# Mutating a minibinder against a Caloramator PAS domain S-box protein

The target was a PAS domain S-box protein from an unclassified Caloramator.

Target sequence: MIANMVLEKIIDKMQNAFAYHKVVYDDKNKPIDYEFIYVNNAFEELTGLKKQEVIGEKVTKIIPNIKESSLNWIEYYSKIAENESEGHIEQYFDIWDRWYKIDVFSPEKGYFATLFYDITDMKKQQNR

Starting binder: SERLTSLQARLAIALAIVEERGDDSEAIRREIRKILEAMLKTLKEMYAEASGEQKETTGEWIKLVEEILAQ

Predicted complex (target, then binder):
């Protein structure tokens, strides 16, 4: 619909990487993965991952080493999604040599959204 | 601003729901309108305090949002 194309213009002006996800559960209702529902242009620029490659896909397929991270991202995000709550985390990403603040919130049980803010310059100021 | 970014995120979620579920209900249209109205208020506050390039950019946003709301 034409209105959706115009709404996308507003969303694409967003400078922060944004992603919207659905938690994937096993047959015992244990969270085991999450799926990409939507990502913006800033997300593609940040990660190098393309919308057409990630939408509908599971994070364990897209980032095979995600479970080897120091933070159990699937468990963390799924708790927020189950409680319809929010969280704020600062994380260093070696691959980009940058610090990000990740705001995560759940608008609906079983779903969550993330916003990434680059805070590397702020961290350099704090460490000096 | 964080308020503007939060509203943009909620708008993106609303659009994703429309596209994923095919939801074109009055309820989702009302939610989108409420989000846009909150964005317009925020943008006008930013515009009043902005100068230079920031004021021009904020003004462009205001025009875009107002055009959508007029439909």
């Amino acid at each position: 619909m034409i209105a959706n194309m115009v709404l996308e213009k507003i969303i694409d002006k967003m400078q922060n990487a944004f992603a919207y996800h659905k938690v994937v559960y096993d047959d015992k209702n244990k969270p085991i993965d999450y799926e990409f529902i939507y990502v913006n242009n800033a997300f593609e620029e940040l990660t190098g991952l393309k919308k057409q490659e990630v939408i509908g896909e599971k994070v364990t397929k897209i980032i095979p080493n995600i479970k080897e991270s120091s933070l159990n991202w699937i468990e963390y995000y799924s708790k927020i999604a189950e409680n319809e709550s929010e969280g704020h985390i600062e994380q260093y990403f070696d691959i980009w040599d940058r610090w990000y603040k990740i705001d995560v919130f759940s608008p609906e049980k079983g779903y969550f959204a993330t916003l990434f803010y680059d805070i590397t310059d702020m961290k350099k100021q704090q460490n000096r | 601003s964080e308020r503007l970014t939060s509203l943009q995120a909620r708008l993106a979620i609303a659009l994703a729901i429309v596209e994923e579920r095919g939801d074109d209900s009055e309820a989702i249209r009302r939610e989108i309108r409420k989000i846009l109205e909150a964005m317009l208020k925020t943008l006008k506050e930013m515009y009043a305090e902005a100068s230079g390039e920031q004021k021009e950019t904020t003004g462009e946003w205001i025009k875009l949002v107002e055009e959508i709301l007029a439909q």

All structures and outcomes described here were predicted computationally, and none was tested experimentally.

## 1. Leu11 and Arg21

Mutating leucine 11 to phenylalanine and arginine 21 to alanine, both in the binder's first helix, was predicted to destabilize the starting complex severely. Leu11 had packed against target Leu7, Ile10 and Ile11, while Arg21 had formed a salt bridge with target Glu108. The variant could not be placed reliably, so crowding by the ring and loss of the charge pair both remained possible causes.

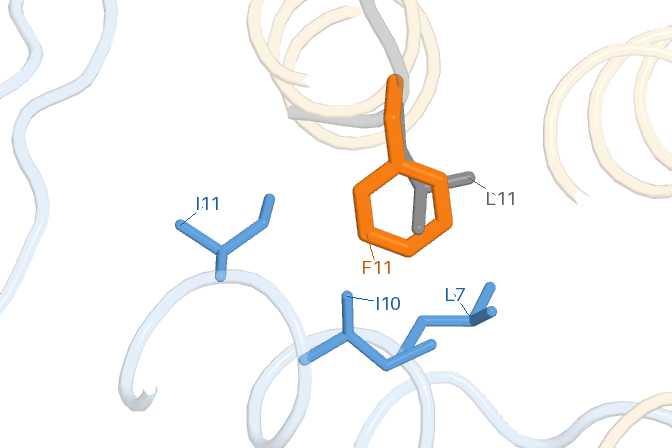
Leucine 11 to phenylalanine beside target Leu7, Ile10 and Ile11, with the old side chain gray, the new one orange and target residues blue. Each close-up shows one of several predicted models, with close polar atoms joined by dashes; the text counts only contacts that most of the models share.

## 2. Leu15

Changing leucine 15 to glutamine in helix 1 was predicted to be neutral, and the starting design remained the running best. Leucine had touched target Asn4, Glu8 and Ile11; glutamine kept only Ile11, suggesting that the other contacts contributed little.

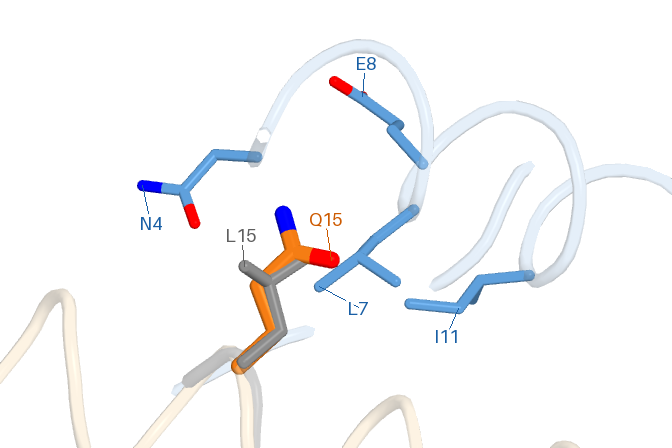
Leucine 15 to glutamine, with target Asn4, Leu7, Glu8 and Ile11.

## 3. Leu36

The helix 2 mutation leucine 36 to glutamate ranked level with the running best and was not kept. Packing against target Leu7 dwindled to a graze, and binder Leu15 lost contact with target Glu8. Tolerance of a charge suggested that position 36 lay at the interface's rim.

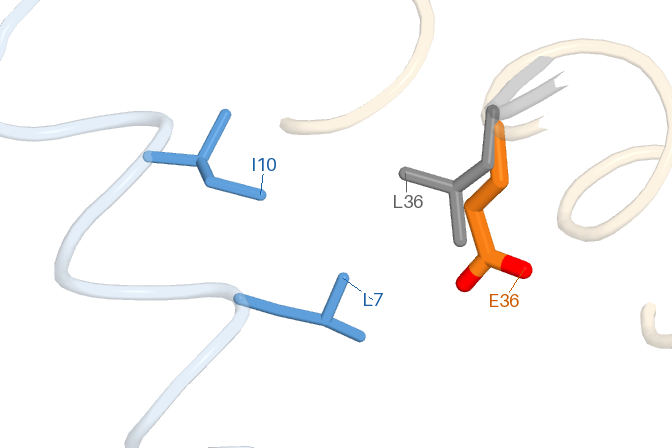
Leucine 36 to glutamate, near target Leu7 and Ile10.

## 4. Leu11 and Glu20

Combining leucine 11 to tryptophan with glutamate 20 to isoleucine in helix 1 was predicted to be strongly deleterious. Leu11 had nestled among target Leu7, Ile10 and Ile11, and Glu20 had rested on target Ile37. No dependable binding arrangement emerged. Tryptophan may have been too bulky, although its effect was not isolated.

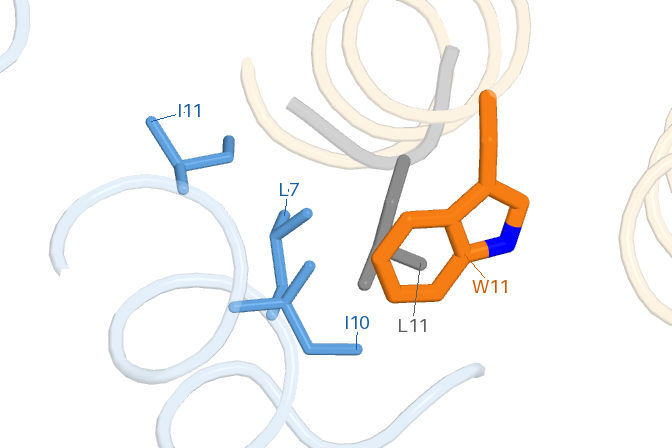
Leucine 11 to tryptophan, with target Leu7, Ile10 and Ile11.

## 5. Arg21

Mutating arginine 21 to tyrosine weakened predicted binding. The salt bridge to target Glu108 gave way to glancing contacts with target Ile37 and Tyr111. Binder Ala16, Glu20 and Ile68 lost their packing on target Tyr20, Ile37 and Leu7, respectively, though binder Leu64 gained target Val6. An uncharged ring apparently could not replace the charge pair.

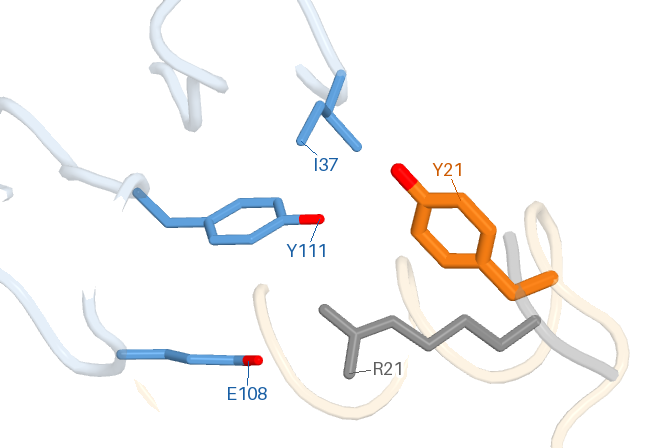
Arginine 21 to tyrosine, with target Ile37, Glu108 and Tyr111.

## 6. Ala16 and Arg21

The variant carrying alanine 16 to valine and arginine 21 to phenylalanine ranked lower than the running best. Ala16, in helix 1, had sat against target Tyr20, but the new contacts were uncertain. Phenylalanine could not pair with target Glu108, which might have explained the decline without any harm from valine.

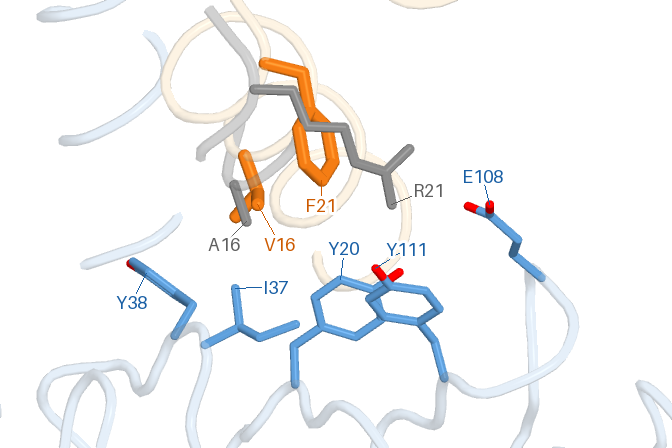
Alanine 16 to valine and arginine 21 to phenylalanine, with target Tyr20, Ile37, Tyr38, Glu108 and Tyr111.

## 7. Leu11 and Leu36

Together, leucine 11 to tyrosine and leucine 36 to lysine were expected to hurt. Both leucines had contacted target Leu7, and the variant had no convincing placement. Since position 36 had tolerated glutamate, the ring at position 11 seemed the likelier cause, though lysine was not tested alone.

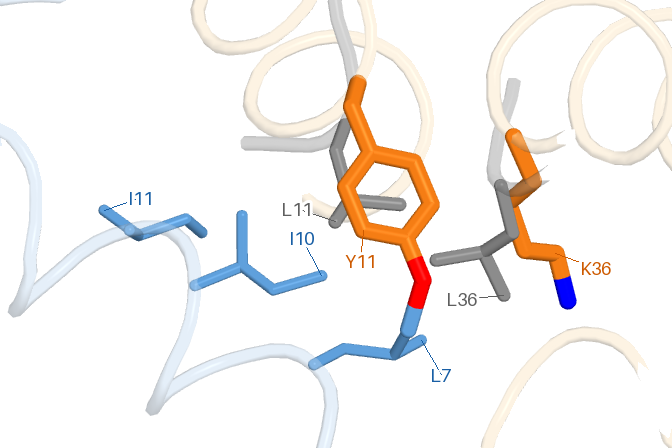
Leucine 11 to tyrosine and leucine 36 to lysine, with target Leu7, Ile10 and Ile11.

## 8. Leu15

Changing leucine 15 to histidine left predicted binding about the same, and the running best stood. Histidine hydrogen-bonded to target Glu8, retained target Ile11 and exchanged target Asn4 for Tyr38. Binder Ala12 lost target Tyr38, while binder Ile13 gained target Ala113. Exposed hydrogen bonds compete with water, which may have limited any benefit.

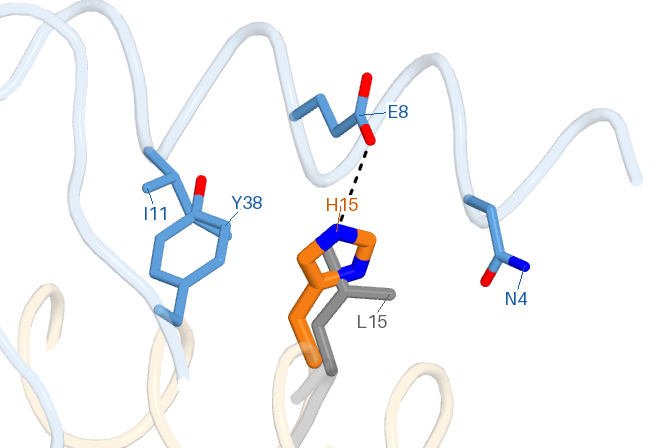
Leucine 15 to histidine, with target Asn4, Glu8, Ile11 and Tyr38.

## 9. Ala9 and Glu20

The helix 1 mutations alanine 9 to arginine and glutamate 20 to serine were predicted to destabilize the complex. Ala9 had lain against target Phe18, and Glu20 against target Ile37; their replacements could not be located with confidence. A long, charged arginine plausibly fitted poorly where a methyl group had been, but serine may also have contributed.

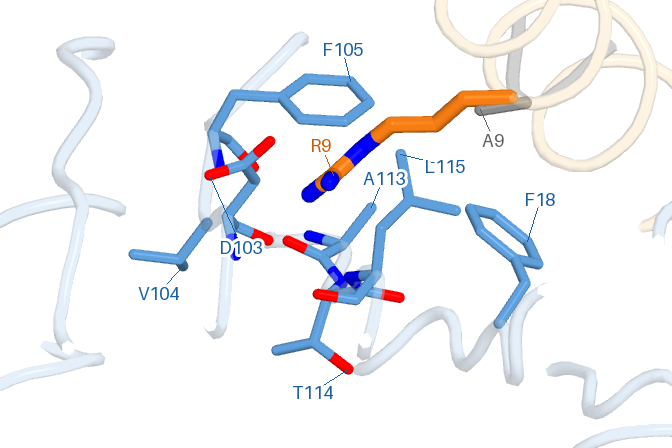
Alanine 9 to arginine, overlaid on the earlier design's pose, with target residues including Phe18, Asp103, Phe105 and Leu115.

## 10. Glu2 and Ala12

Pairing glutamate 2 to isoleucine with alanine 12 to valine in helix 1 was predicted to be deleterious. Ile2 removed a like charge near target Asp103 but only brushed target Tyr117. Val12 kept alanine's contacts with target Ile11, Phe18 and Tyr38. Binder Thr5 gained target Asn16, but binder Leu11 lost target Ile10 and Ile11, and binder Leu15 lost target Glu8. The larger valine may have wedged the helix outward.

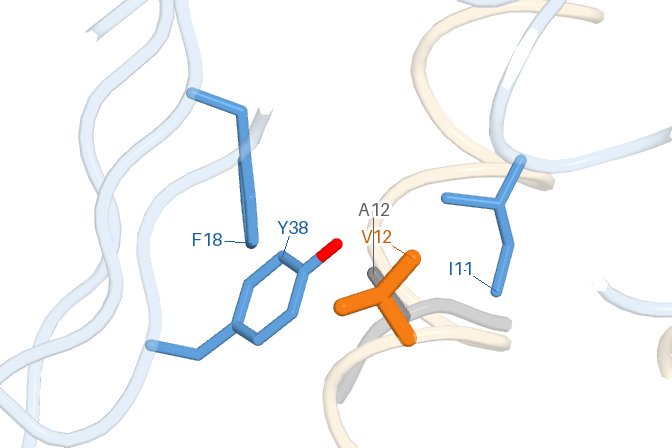
Alanine 12 to valine, with target Ile11, Phe18 and Tyr38.

## 11. Ile13

With isoleucine 13 to phenylalanine in helix 1, predicted binding was weaker. Isoleucine had occupied a hydrophobic pocket lined by target Phe18, Tyr20, Phe105 and Pro107. The variant lacked a trustworthy binding mode, perhaps because the rigid ring did not fit.

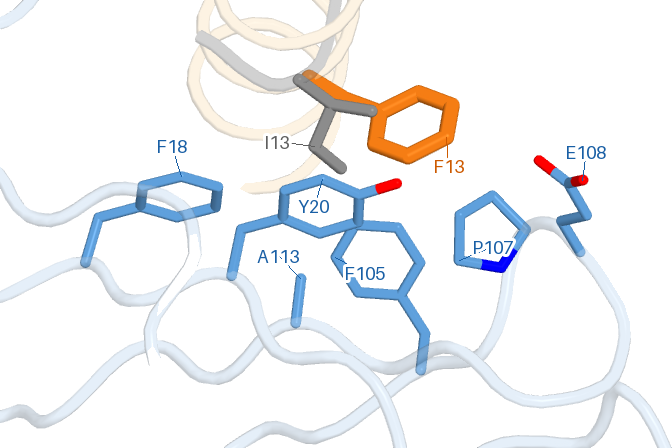
Isoleucine 13 to phenylalanine, with target residues including Phe18, Tyr20, Phe105 and Pro107.

## 12. Val18 and Glu19

Valine 18 to alanine and glutamate 19 to threonine, both in helix 1, were jointly predicted to be neutral and were not retained. Position 18 lost its faint contact with target Asn4, which Thr19 now grazed. A like charge near target Glu8 disappeared, but so did binder Leu15's packing on that residue, so small effects may have cancelled.

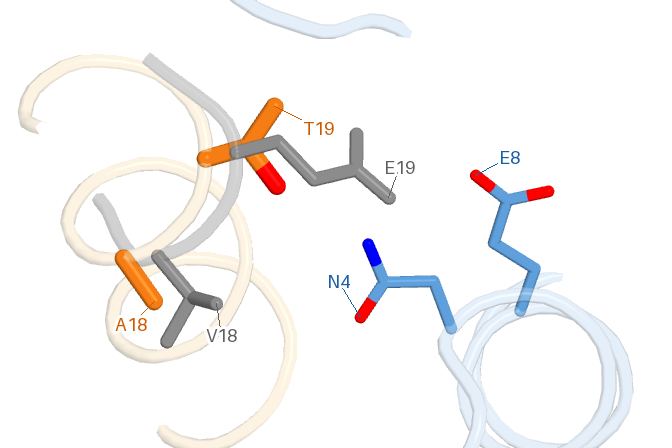
Valine 18 to alanine and glutamate 19 to threonine, with target Asn4 and Glu8.

## 13. Ile68

Mutating isoleucine 68 to alanine in helix 3 was predicted to stabilize the complex greatly, and this variant became the running best. Isoleucine had packed against target Val6, Leu7 and Ile10, which alanine scarcely reached. Binder Glu67 and Gln71 now met target Val6 and Ala3, respectively, while binder Leu15 lost target Glu8. Removing bulk may have let the helix end settle closer, although the contacts did not fully explain so large a gain.

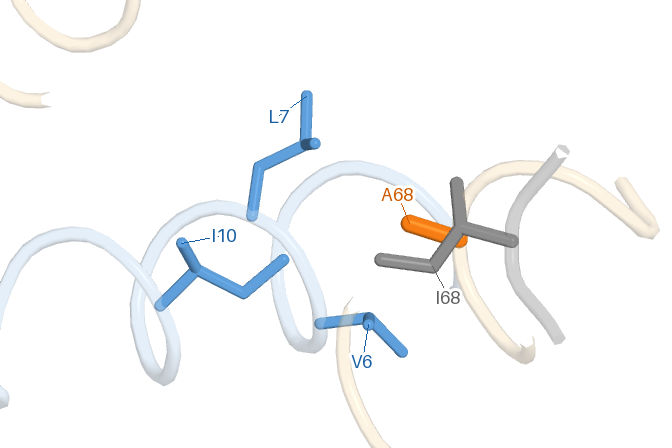
Isoleucine 68 to alanine, with target Val6, Leu7 and Ile10.

## 14. Lys44

Added to the Ala68 design, lysine 44 to arginine in helix 2 ranked about the same and was not kept. Neither side chain touched the target consistently, and a new contact between binder Ile32 and target Ile2 brought no evident advantage.

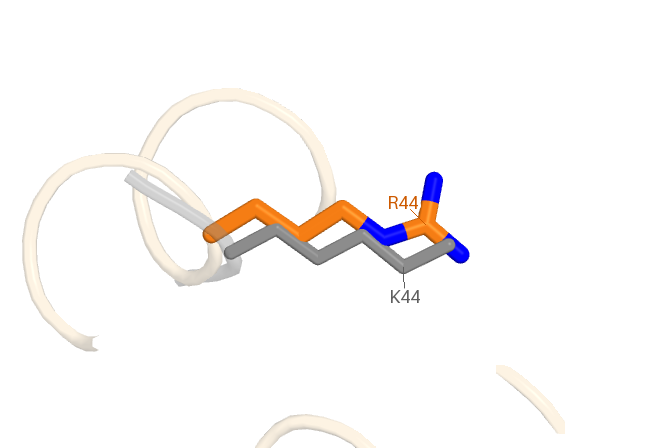
Lysine 44 to arginine, with no target residue near enough to draw.

## 15. Leu15

Leucine 15 to tyrosine was expected neither to help nor to hurt, leaving the running best unchanged. Tyrosine preserved leucine's contacts in this design, target Asn4, Leu7 and Ile11, and added target Tyr38 and a hydrogen bond to target Glu8. Binder Glu19 traded proximity to target Glu8 for a hydrogen bond to target Asn4. As with histidine, binder Ala12 lost target Tyr38, possibly offsetting the gains.

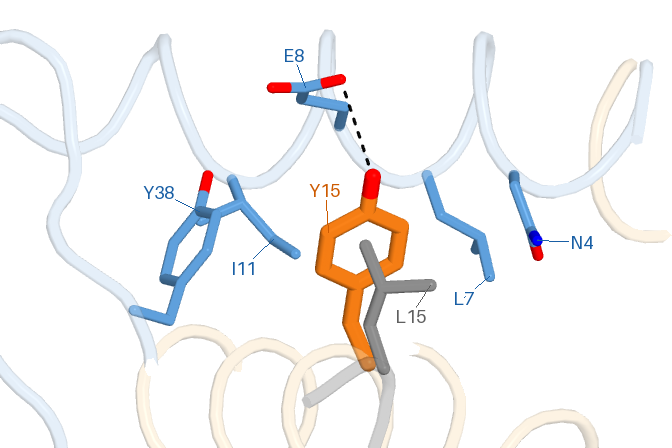
Leucine 15 to tyrosine, with target Asn4, Leu7, Glu8, Ile11 and Tyr38.

## 16. Gln8 and Glu19

Combining glutamine 8 to leucine with glutamate 19 to glutamine in helix 1 was predicted to be beneficial, and both joined Ala68 in the running best. Leu8 replaced a hydrogen bond to the backbone of target Ile10 with hydrophobic packing on that residue, while keeping target Met14. Gln19 turned a like-charge approach to target Glu8 into a hydrogen bond. Binder Leu64 lost target Lys13. Either mutation, or both, could have supplied the gain.

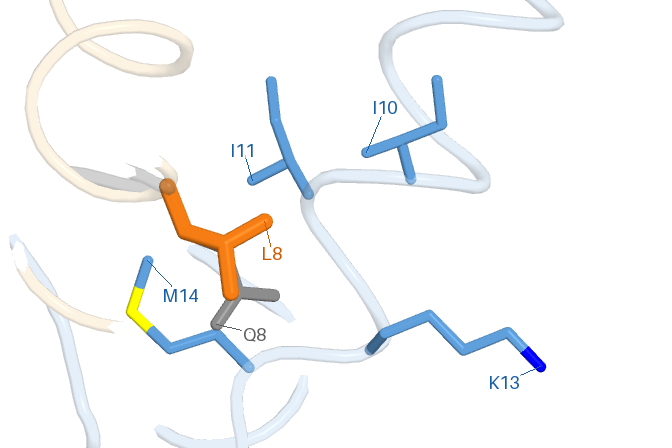
Glutamine 8 to leucine, with target Ile10, Ile11, Lys13 and Met14.

## The final design and the target's preferences

The best design overall carried Leu8, Gln19 and Ala68, and ranked far higher than the start.

Final binder: SERLTSLLARLAIALAIVQERGDDSEAIRREIRKILEAMLKTLKEMYAEASGEQKETTGEWIKLVEEALAQ

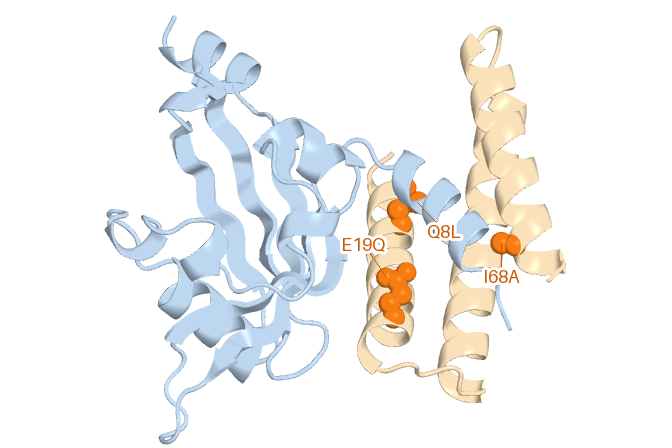
The final complex, with the target pale blue, the binder pale orange and the mutated side chains as orange spheres.

The predictions favored an aliphatic face on binder helix 1: Leu8 and Leu11 against the patch formed by target Leu7, Ile10, Ile11 and Met14, Ile13 in the aromatic pocket, and small alanines at 9, 12 and 16 against target Phe18, Tyr20 and Tyr38. Alongside it, they favored positive Arg21 opposite target Glu108 and, together with Leu8, neutral Gln19 opposite target Glu8. The clearest gain came from a small side chain at binder position 68, while positions 15, 36 and 44 tolerated the substitutions tried.

The predictions disfavored aromatic rings at binder positions 13 and 21. Variants with rings at 11 or larger residues at 9, 12 or 16 also ranked lower, although each carried a second mutation. Overall, the modelled target preferred compact hydrophobic side chains and complementary polar partners to added bulk.